# Fitting a minibinder to a RelE/ParE family toxin

How does a small protein cover an exposed aromatic ring surrounded by positive charge? That was the problem at this site on a type II toxin-antitoxin system RelE/ParE family toxin from a Poribacteria bacterium, where a phenylalanine lay among lysines and arginines. All structures and outcomes here were computed, so they are plausible predictions that no experiment has checked.

The target: MAQARVVFYRERSGQVPIQKWLEDLPKQHRRKCQLAIENLQKVGHRLKHPHVHRLTDGIYELRTRFGTNQYRILYFWYGSTIAVLTHGIAKKSSAVPQNEVQRARRRKRDFEQNPSLHTQEIG

The starting binder, 66 residues long: SLEEDEELYRILQALEKIIEEAIEAADAQGNEEGAEKLLHLYAVIEELEERVKKRIFIQKAEEEKQ

The predicted pose of the binder on its target:
Amino acid sequence: MAQARVVFYRERSGQVPIQKWLEDLPKQHRRKCQLAIENLQKVGHRLKHPHVHRLTDGIYELRTRFGTNQYRILYFWYGSTIAVLTHGIAKKSSAVPQNEVQRARRRKRDFEQNPSLHTQEIG
Amino acid sequence: SLEEDEELYRILQALEKIIEEAIEAADAQGNEEGAEKLLHLYAVIEELEERVKKRIFIQKAEEEKQ
């Protein structure tokens, strides 16, 4: 059973949206999101509802929360073993906003055209 | 029973709130190791809540068919 390799999406500018988002979270909320990411890495494709949810066009959401704060991390698979995290969302409603799904789709397309440019390895 | 599961769900929610407060207290004291252990416990309680919530949903659907 192969683990997943998790990487962060990096913009052409060099900025890493998910990293900035995590750094801006309160300490324990960030740690809870990091635990969810570690679980995705360990379990890979076998991670199922309610921890992940498939959206559209190969975009998935990794789900976690702390207290009443609901978090979603959008990601996609590259090949069979690489999970690419595009960005995180503090969810304010029952559904991820469509503009955030479209942003993830755009980032997926950009990544697929030039993976090395858009890969930020996790430490 | 449904009543027992709903009571269990409320108990787990109360425990989750206590653990959340304990995490905040450990963090305020600079007890990083304690906060980390409590965060893992929090995740376990959350998982149990989800399982009980699913069971309640199934039980309500079965009662509506009767």

## The rim around the target's Phe66 and Pro50

We began with Glu24Leu and Glu50Tyr. Glu24, on the binder's first helix, had no lasting partner, while Glu50, on its second, lay against the target's Pro50. The pair was predicted to be advantageous and became the running best. Leu24 reached the target's Phe66, and Tyr50 covered its His49 and Pro50. Either replacement may have helped by burying more surface.

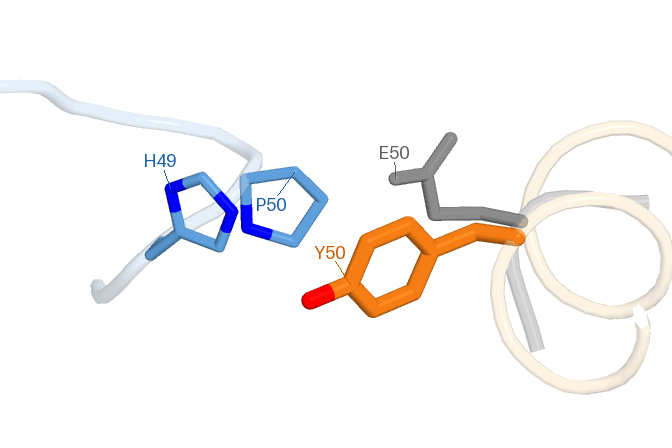
Glu50Tyr beside the target's His49 and Pro50, with the old side chain gray, the new one orange and target residues blue. These views use one predicted model apiece and draw its polar contacts as dashes; the text follows the consensus of the predictions, so the two can differ.

## Around the target's Arg65 and Lys32

Glu16Leu and Glu20Asp altered a salt bridge to the target's Arg65 and a contact with its Phe66, respectively. This candidate was expected to be a much weaker binder. Asp20 still met Phe66, but Leu16 only grazed Arg65, and the binder's Tyr42 lost its hydrogen bond to that arginine. Polar contacts had apparently been given up for little in return.

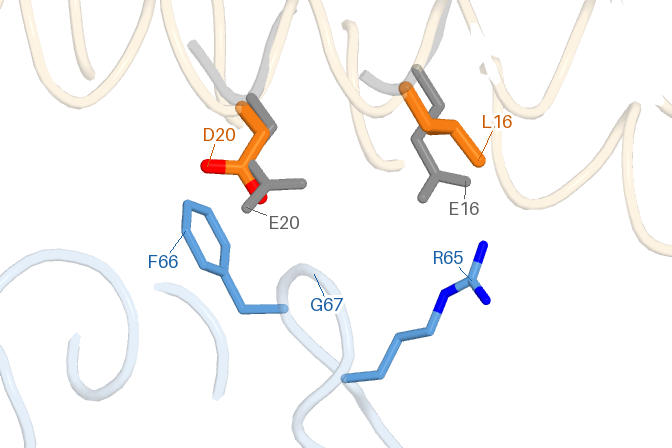
Glu20Asp and Glu16Leu near the target's Arg65, Phe66 and Gly67.

Next came Glu16Lys and Glu46Asp. Both glutamates had paired with the target's Arg65, and Glu46 also with its Lys32. The replacements were predicted to be damaging. Asp46 kept both bridges, but Lys16 set a positive charge beside Arg65, and the binder's Tyr42 again lost its bond there. Repulsion was a plausible cause, though the shorter acid may have contributed.

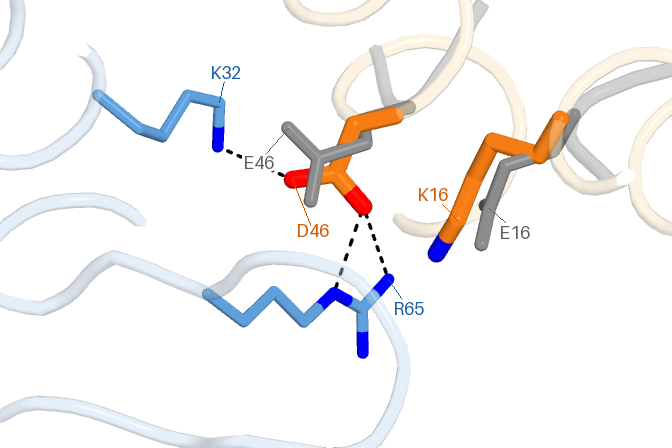
Glu46Asp and Glu16Lys with the target's Lys32 and Arg65.

Ala35Met, Tyr42Arg and Ala43Val all lay on the second helix. The alanines had scarcely reached the target, whereas Tyr42 rested on its Lys32 and Phe66 and hydrogen-bonded to its Arg65 and Gly67 backbone. The prediction was a far weaker binder. Met35 reached the target's Lys27, but Arg42 sat near Lys32 and Arg65, and the binder's Glu46 lost its bridge to Arg65. Crowded positive charges probably outweighed any gain.

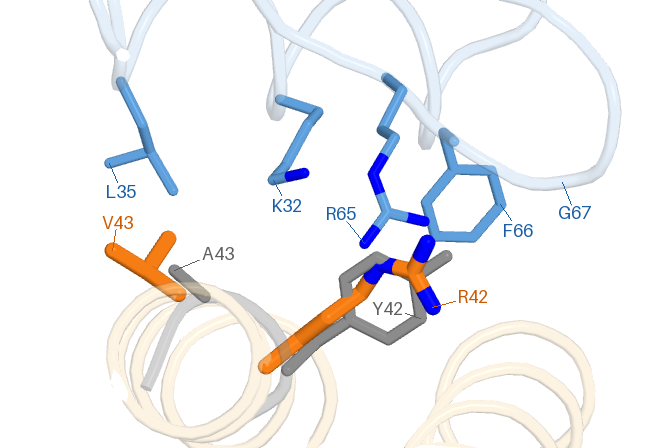
Tyr42Arg and Ala43Val among the target's Lys32, Leu35, Arg65, Phe66 and Gly67.

Glu20Arg and Tyr42Glu replaced two neighbours of the target's Phe66. Together they were predicted to be damaging. Glu42 bridged to the target's Lys32, but Arg20 approached its Arg65, and the binder's Ile23 came off Phe66. A new salt bridge seemingly could not offset the repulsion and the missing ring.

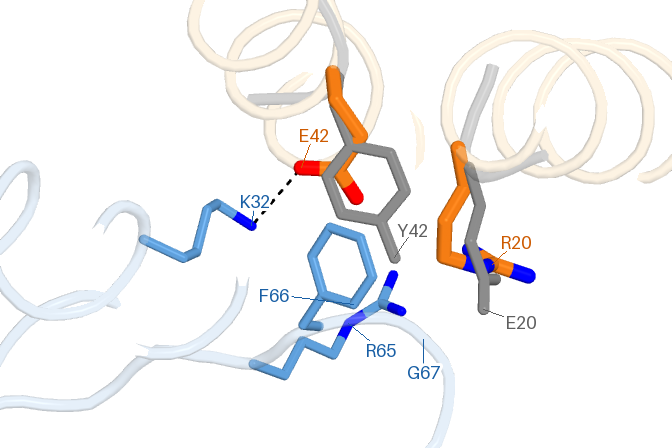
Tyr42Glu and Glu20Arg facing the target's Lys32, Arg65, Phe66 and Gly67.

## Along the target helix, from Lys27 to Leu35

Glu32Asp shortened an acid paired with the target's Lys27, and Ala43Val enlarged a residue that only brushed its Lys32 and Leu35. Expected to be a stronger binder, this candidate became the running best. Asp32 preserved the bridge, and Val43 settled against the target's Lys32, perhaps filling a small gap beside the lysine's hydrocarbon stem.

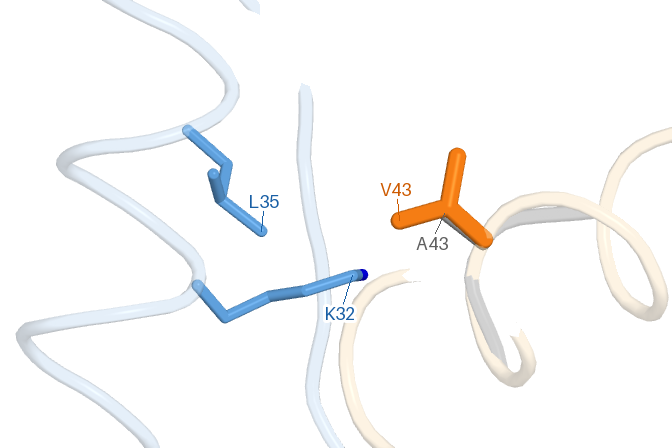
Ala43Val beside the target's Lys32 and Leu35.

Then came Ile23Asp, His40Tyr and Glu49Ser. Ile23 had touched the target's Gln28 and Phe66, His40 its Leu35, and Glu49 had bridged to its Arg65. The set was predicted to be severely damaging. Asp23 hydrogen-bonded to Gln28 but left Phe66, while Tyr40 and Ser49 found no stable partners. Any of these losses could have mattered.

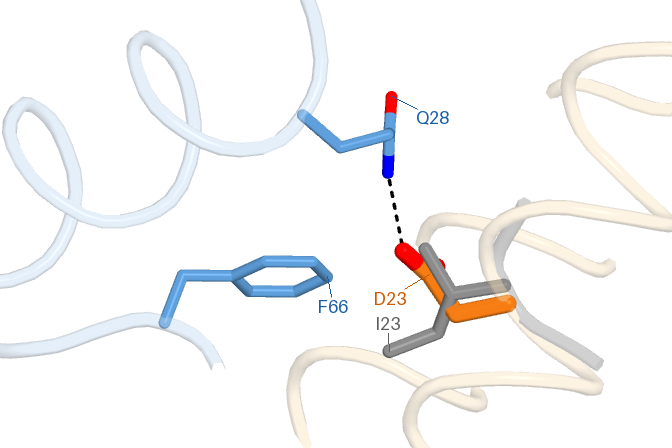
Ile23Asp with the target's Gln28 and Phe66.

In Leu24Phe with Ala35Gly, the leucine had leaned on the target's Phe66 and the alanine had skimmed its Gln28. A weaker binder was expected. Phe24 touched both residues, but the binder's His40 slipped off the target's Leu35. Glycine may have loosened the second helix, so the phenylalanine was not necessarily responsible.

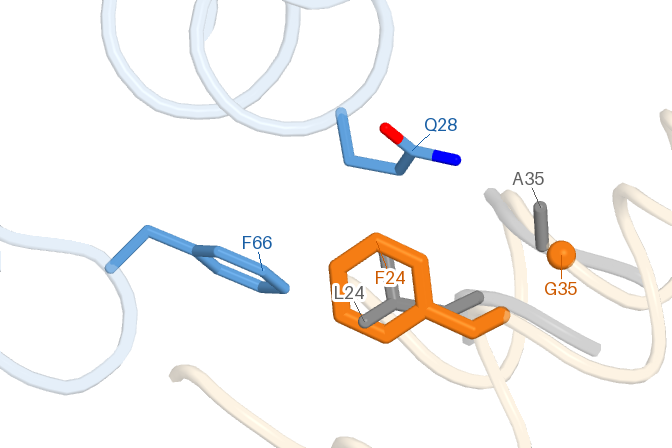
Leu24Phe and Ala35Gly near the target's Gln28 and Phe66.

## Between the target's helix and strand

Ile23Phe and Glu46His changed the isoleucine lying against the target's Gln28 and Phe66 and the acid bridging its Lys32 and Arg65. This was predicted to be highly damaging. No reliable bound arrangement emerged, leaving no contacts to explain it, although extra bulk and lost charge were reasonable suspects.

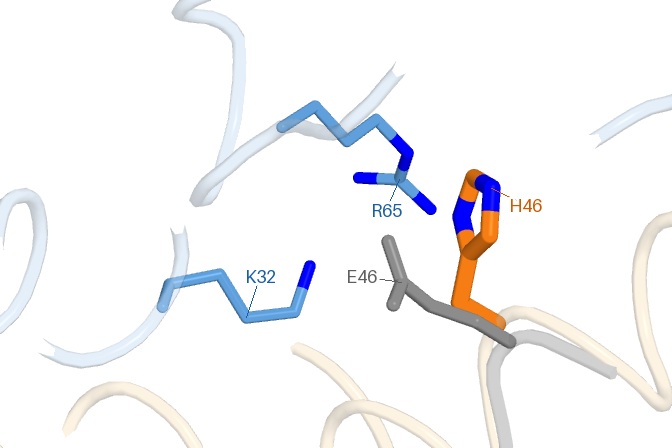
Glu46His, laid onto the earlier design's pose, with the target's Lys32 and Arg65.

What about Ile23Phe with Glu46Asp, at the same two contact points? This candidate was also expected to be a much weaker binder, and its placement was uncertain. Because Asp46 had held both bridges earlier, suspicion fell on the bulky ring, without proof.

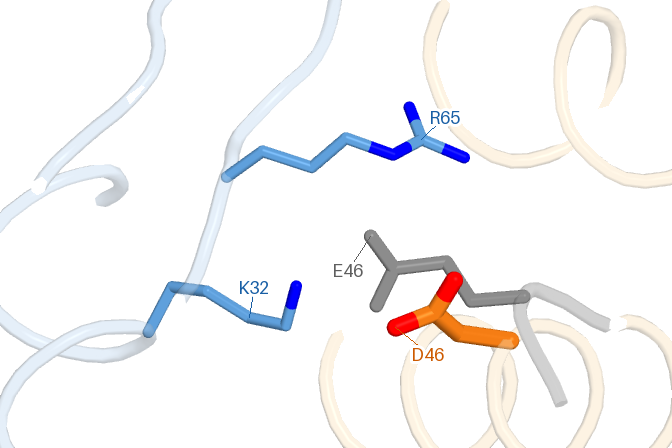
Glu46Asp beside the target's Lys32 and Arg65.

Asp27Arg and Val43Trp followed. Asp27 had paired with the target's Lys27 and touched its Gln28, while Val43 lay on its Lys32. The combination was predicted to be damaging. The binder shifted, with Arg27 meeting the target's Glu38, Asn39 and Lys42, and Trp43 its Leu47 and His51. Reversed charge or added bulk presumably disfavored the original fit.

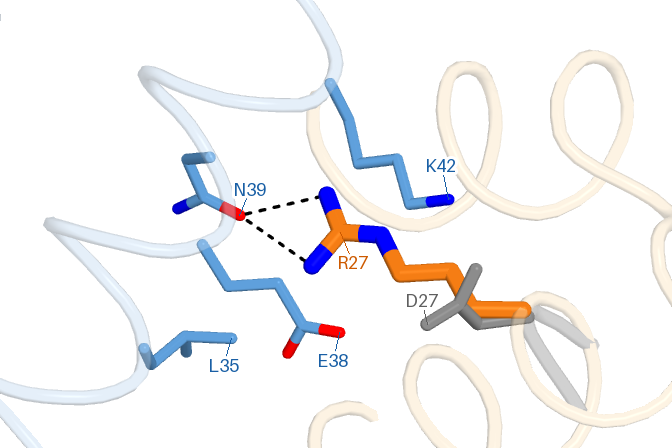
Asp27Arg, with the old binder laid onto the new pose, near the target's Leu35, Glu38, Asn39 and Lys42.

Asp27Leu and Tyr42Thr replaced that same acid and the tyrosine contacting the target's Lys32, Arg65 and Gly67. The expected result was a far weaker binder. Leu27 touched the target's Lys27 and Gln28 without a salt bridge, Thr42 only hydrogen-bonded to its Lys32, and the binder's Leu24 left Phe66. Both charge pairing and packing appeared to suffer.

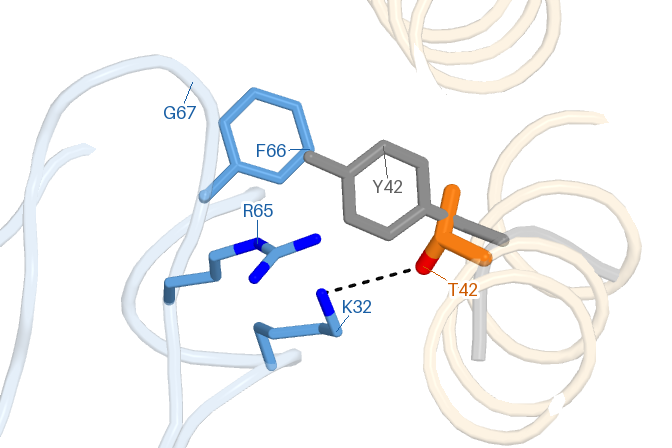
Tyr42Thr among the target's Lys32, Arg65, Phe66 and Gly67.

## The target's Arg65 to Gly67 stretch and its neighbours

Another candidate combined Glu16Met, Glu20Val and Lys54Asp. Glu16 had bridged to the target's Arg65, Glu20 had rested on its Phe66, and Lys54 had no regular contact. The trio was predicted to be advantageous and was carried into the running best. Val20 covered the target's Phe66 and Gly67, and the binder's Tyr50 exchanged the target's His49 for His51 and Arg65. Met16 hardly reached Arg65, which also lost its bond to Tyr42. Better nonpolar packing may have repaid those losses, and Asp54 may have suited the positive surface from a distance.

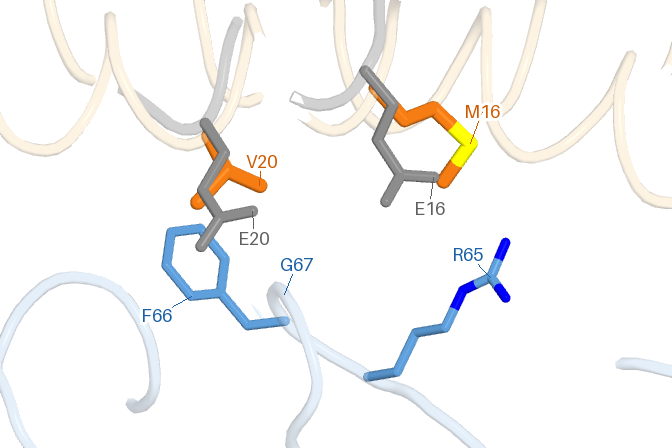
Glu20Val and Glu16Met near the target's Arg65, Phe66 and Gly67.

Ile23Arg and Glu46Asp revisited the contact with the target's Gln28 and Phe66 and the bridges to its Lys32 and Arg65. They were predicted to be very damaging. With no dependable complex to inspect, we could only infer that arginine fitted poorly in a nonpolar spot ringed by positive charge.

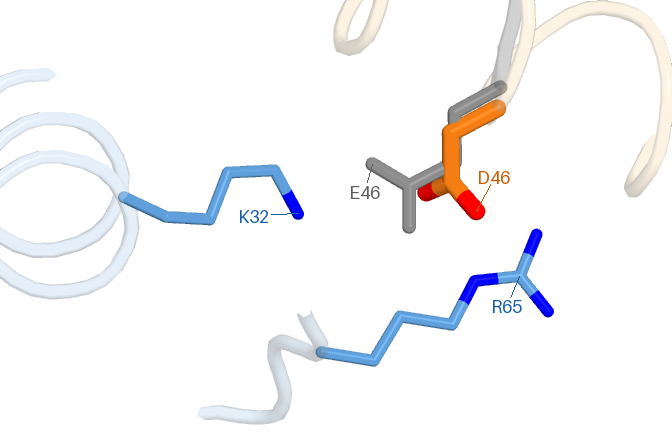
Glu46Asp, laid onto the earlier design's pose, with the target's Lys32 and Arg65.

Leu24Thr, Asp27Leu and Glu46Gln altered, in turn, partners of the target's Phe66, its Lys27 and Gln28, and its Lys32 and Arg65. A much weaker binder was predicted. Thr24 lost contact, Leu27 retained only Gln28, and Gln46 hydrogen-bonded to Lys32 and the Arg65 backbone. Neutral contacts were probably poor substitutes for salt bridges.

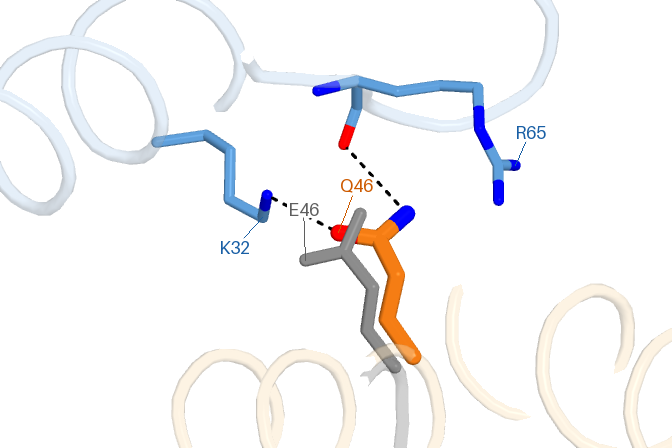
Glu46Gln beside the target's Lys32 and Arg65.

Ala35Leu, Glu36Asp and Glu46Gln changed a faint contact with the target's Gln28, a bridge to its Arg31, and the bridges to its Lys32 and Arg65. This combination was predicted to be heavily damaging. The binder could not be placed with confidence, so the cause stayed unresolved.

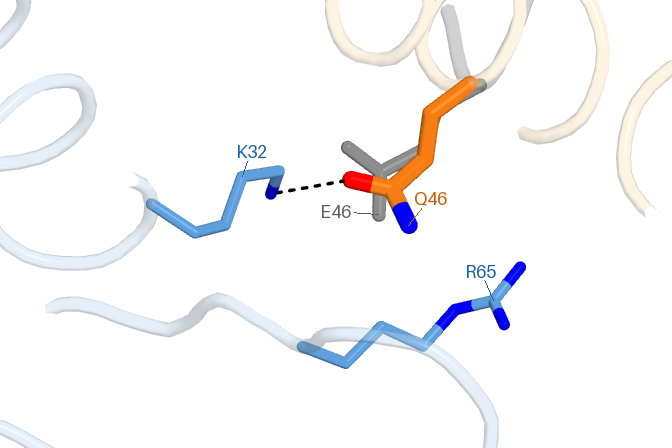
Glu46Gln with the target's Lys32 and Arg65.

## The whole interface

The best design overall carried Glu16Met, Glu20Val, Glu24Leu, Glu32Asp, Ala43Val, Glu50Tyr and Lys54Asp. It was expected to be a far stronger binder than the start, and its interface was modelled with confidence.

Its sequence: SLEEDEELYRILQALMKIIVEAILAADAQGNDEGAEKLLHLYVVIEELEYRVKDRIFIQKAEEEKQ

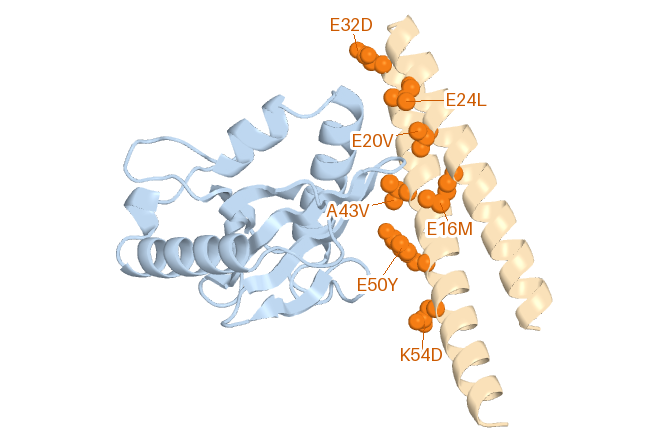
The final complex, with the target pale blue, the binder pale orange and side chains that differ from the start as orange spheres.

The predictions favored a nonpolar centre with an acidic border. The binder's Val20, Ile23, Leu24 and Leu39 surrounded the target's Phe66, Tyr42 and Val43 lay on its Lys32, and Tyr50 covered its Pro50 and His51. Around them, Asp27 and Asp32 paired with the target's Lys27, Glu36 with its Arg31, Glu46 with its Lys32 and Arg65, and Glu49 with Arg65. The bridge from binder position 16 was dispensable in suitable company.

Since replacements always came in groups, lessons about single positions remained inferences. Still, the predictions favored keeping the binder's Ile23, Asp27, Tyr42 and Glu46, using modest aliphatic side chains around the target's Phe66, and avoiding positive charge beside its lysines and arginines.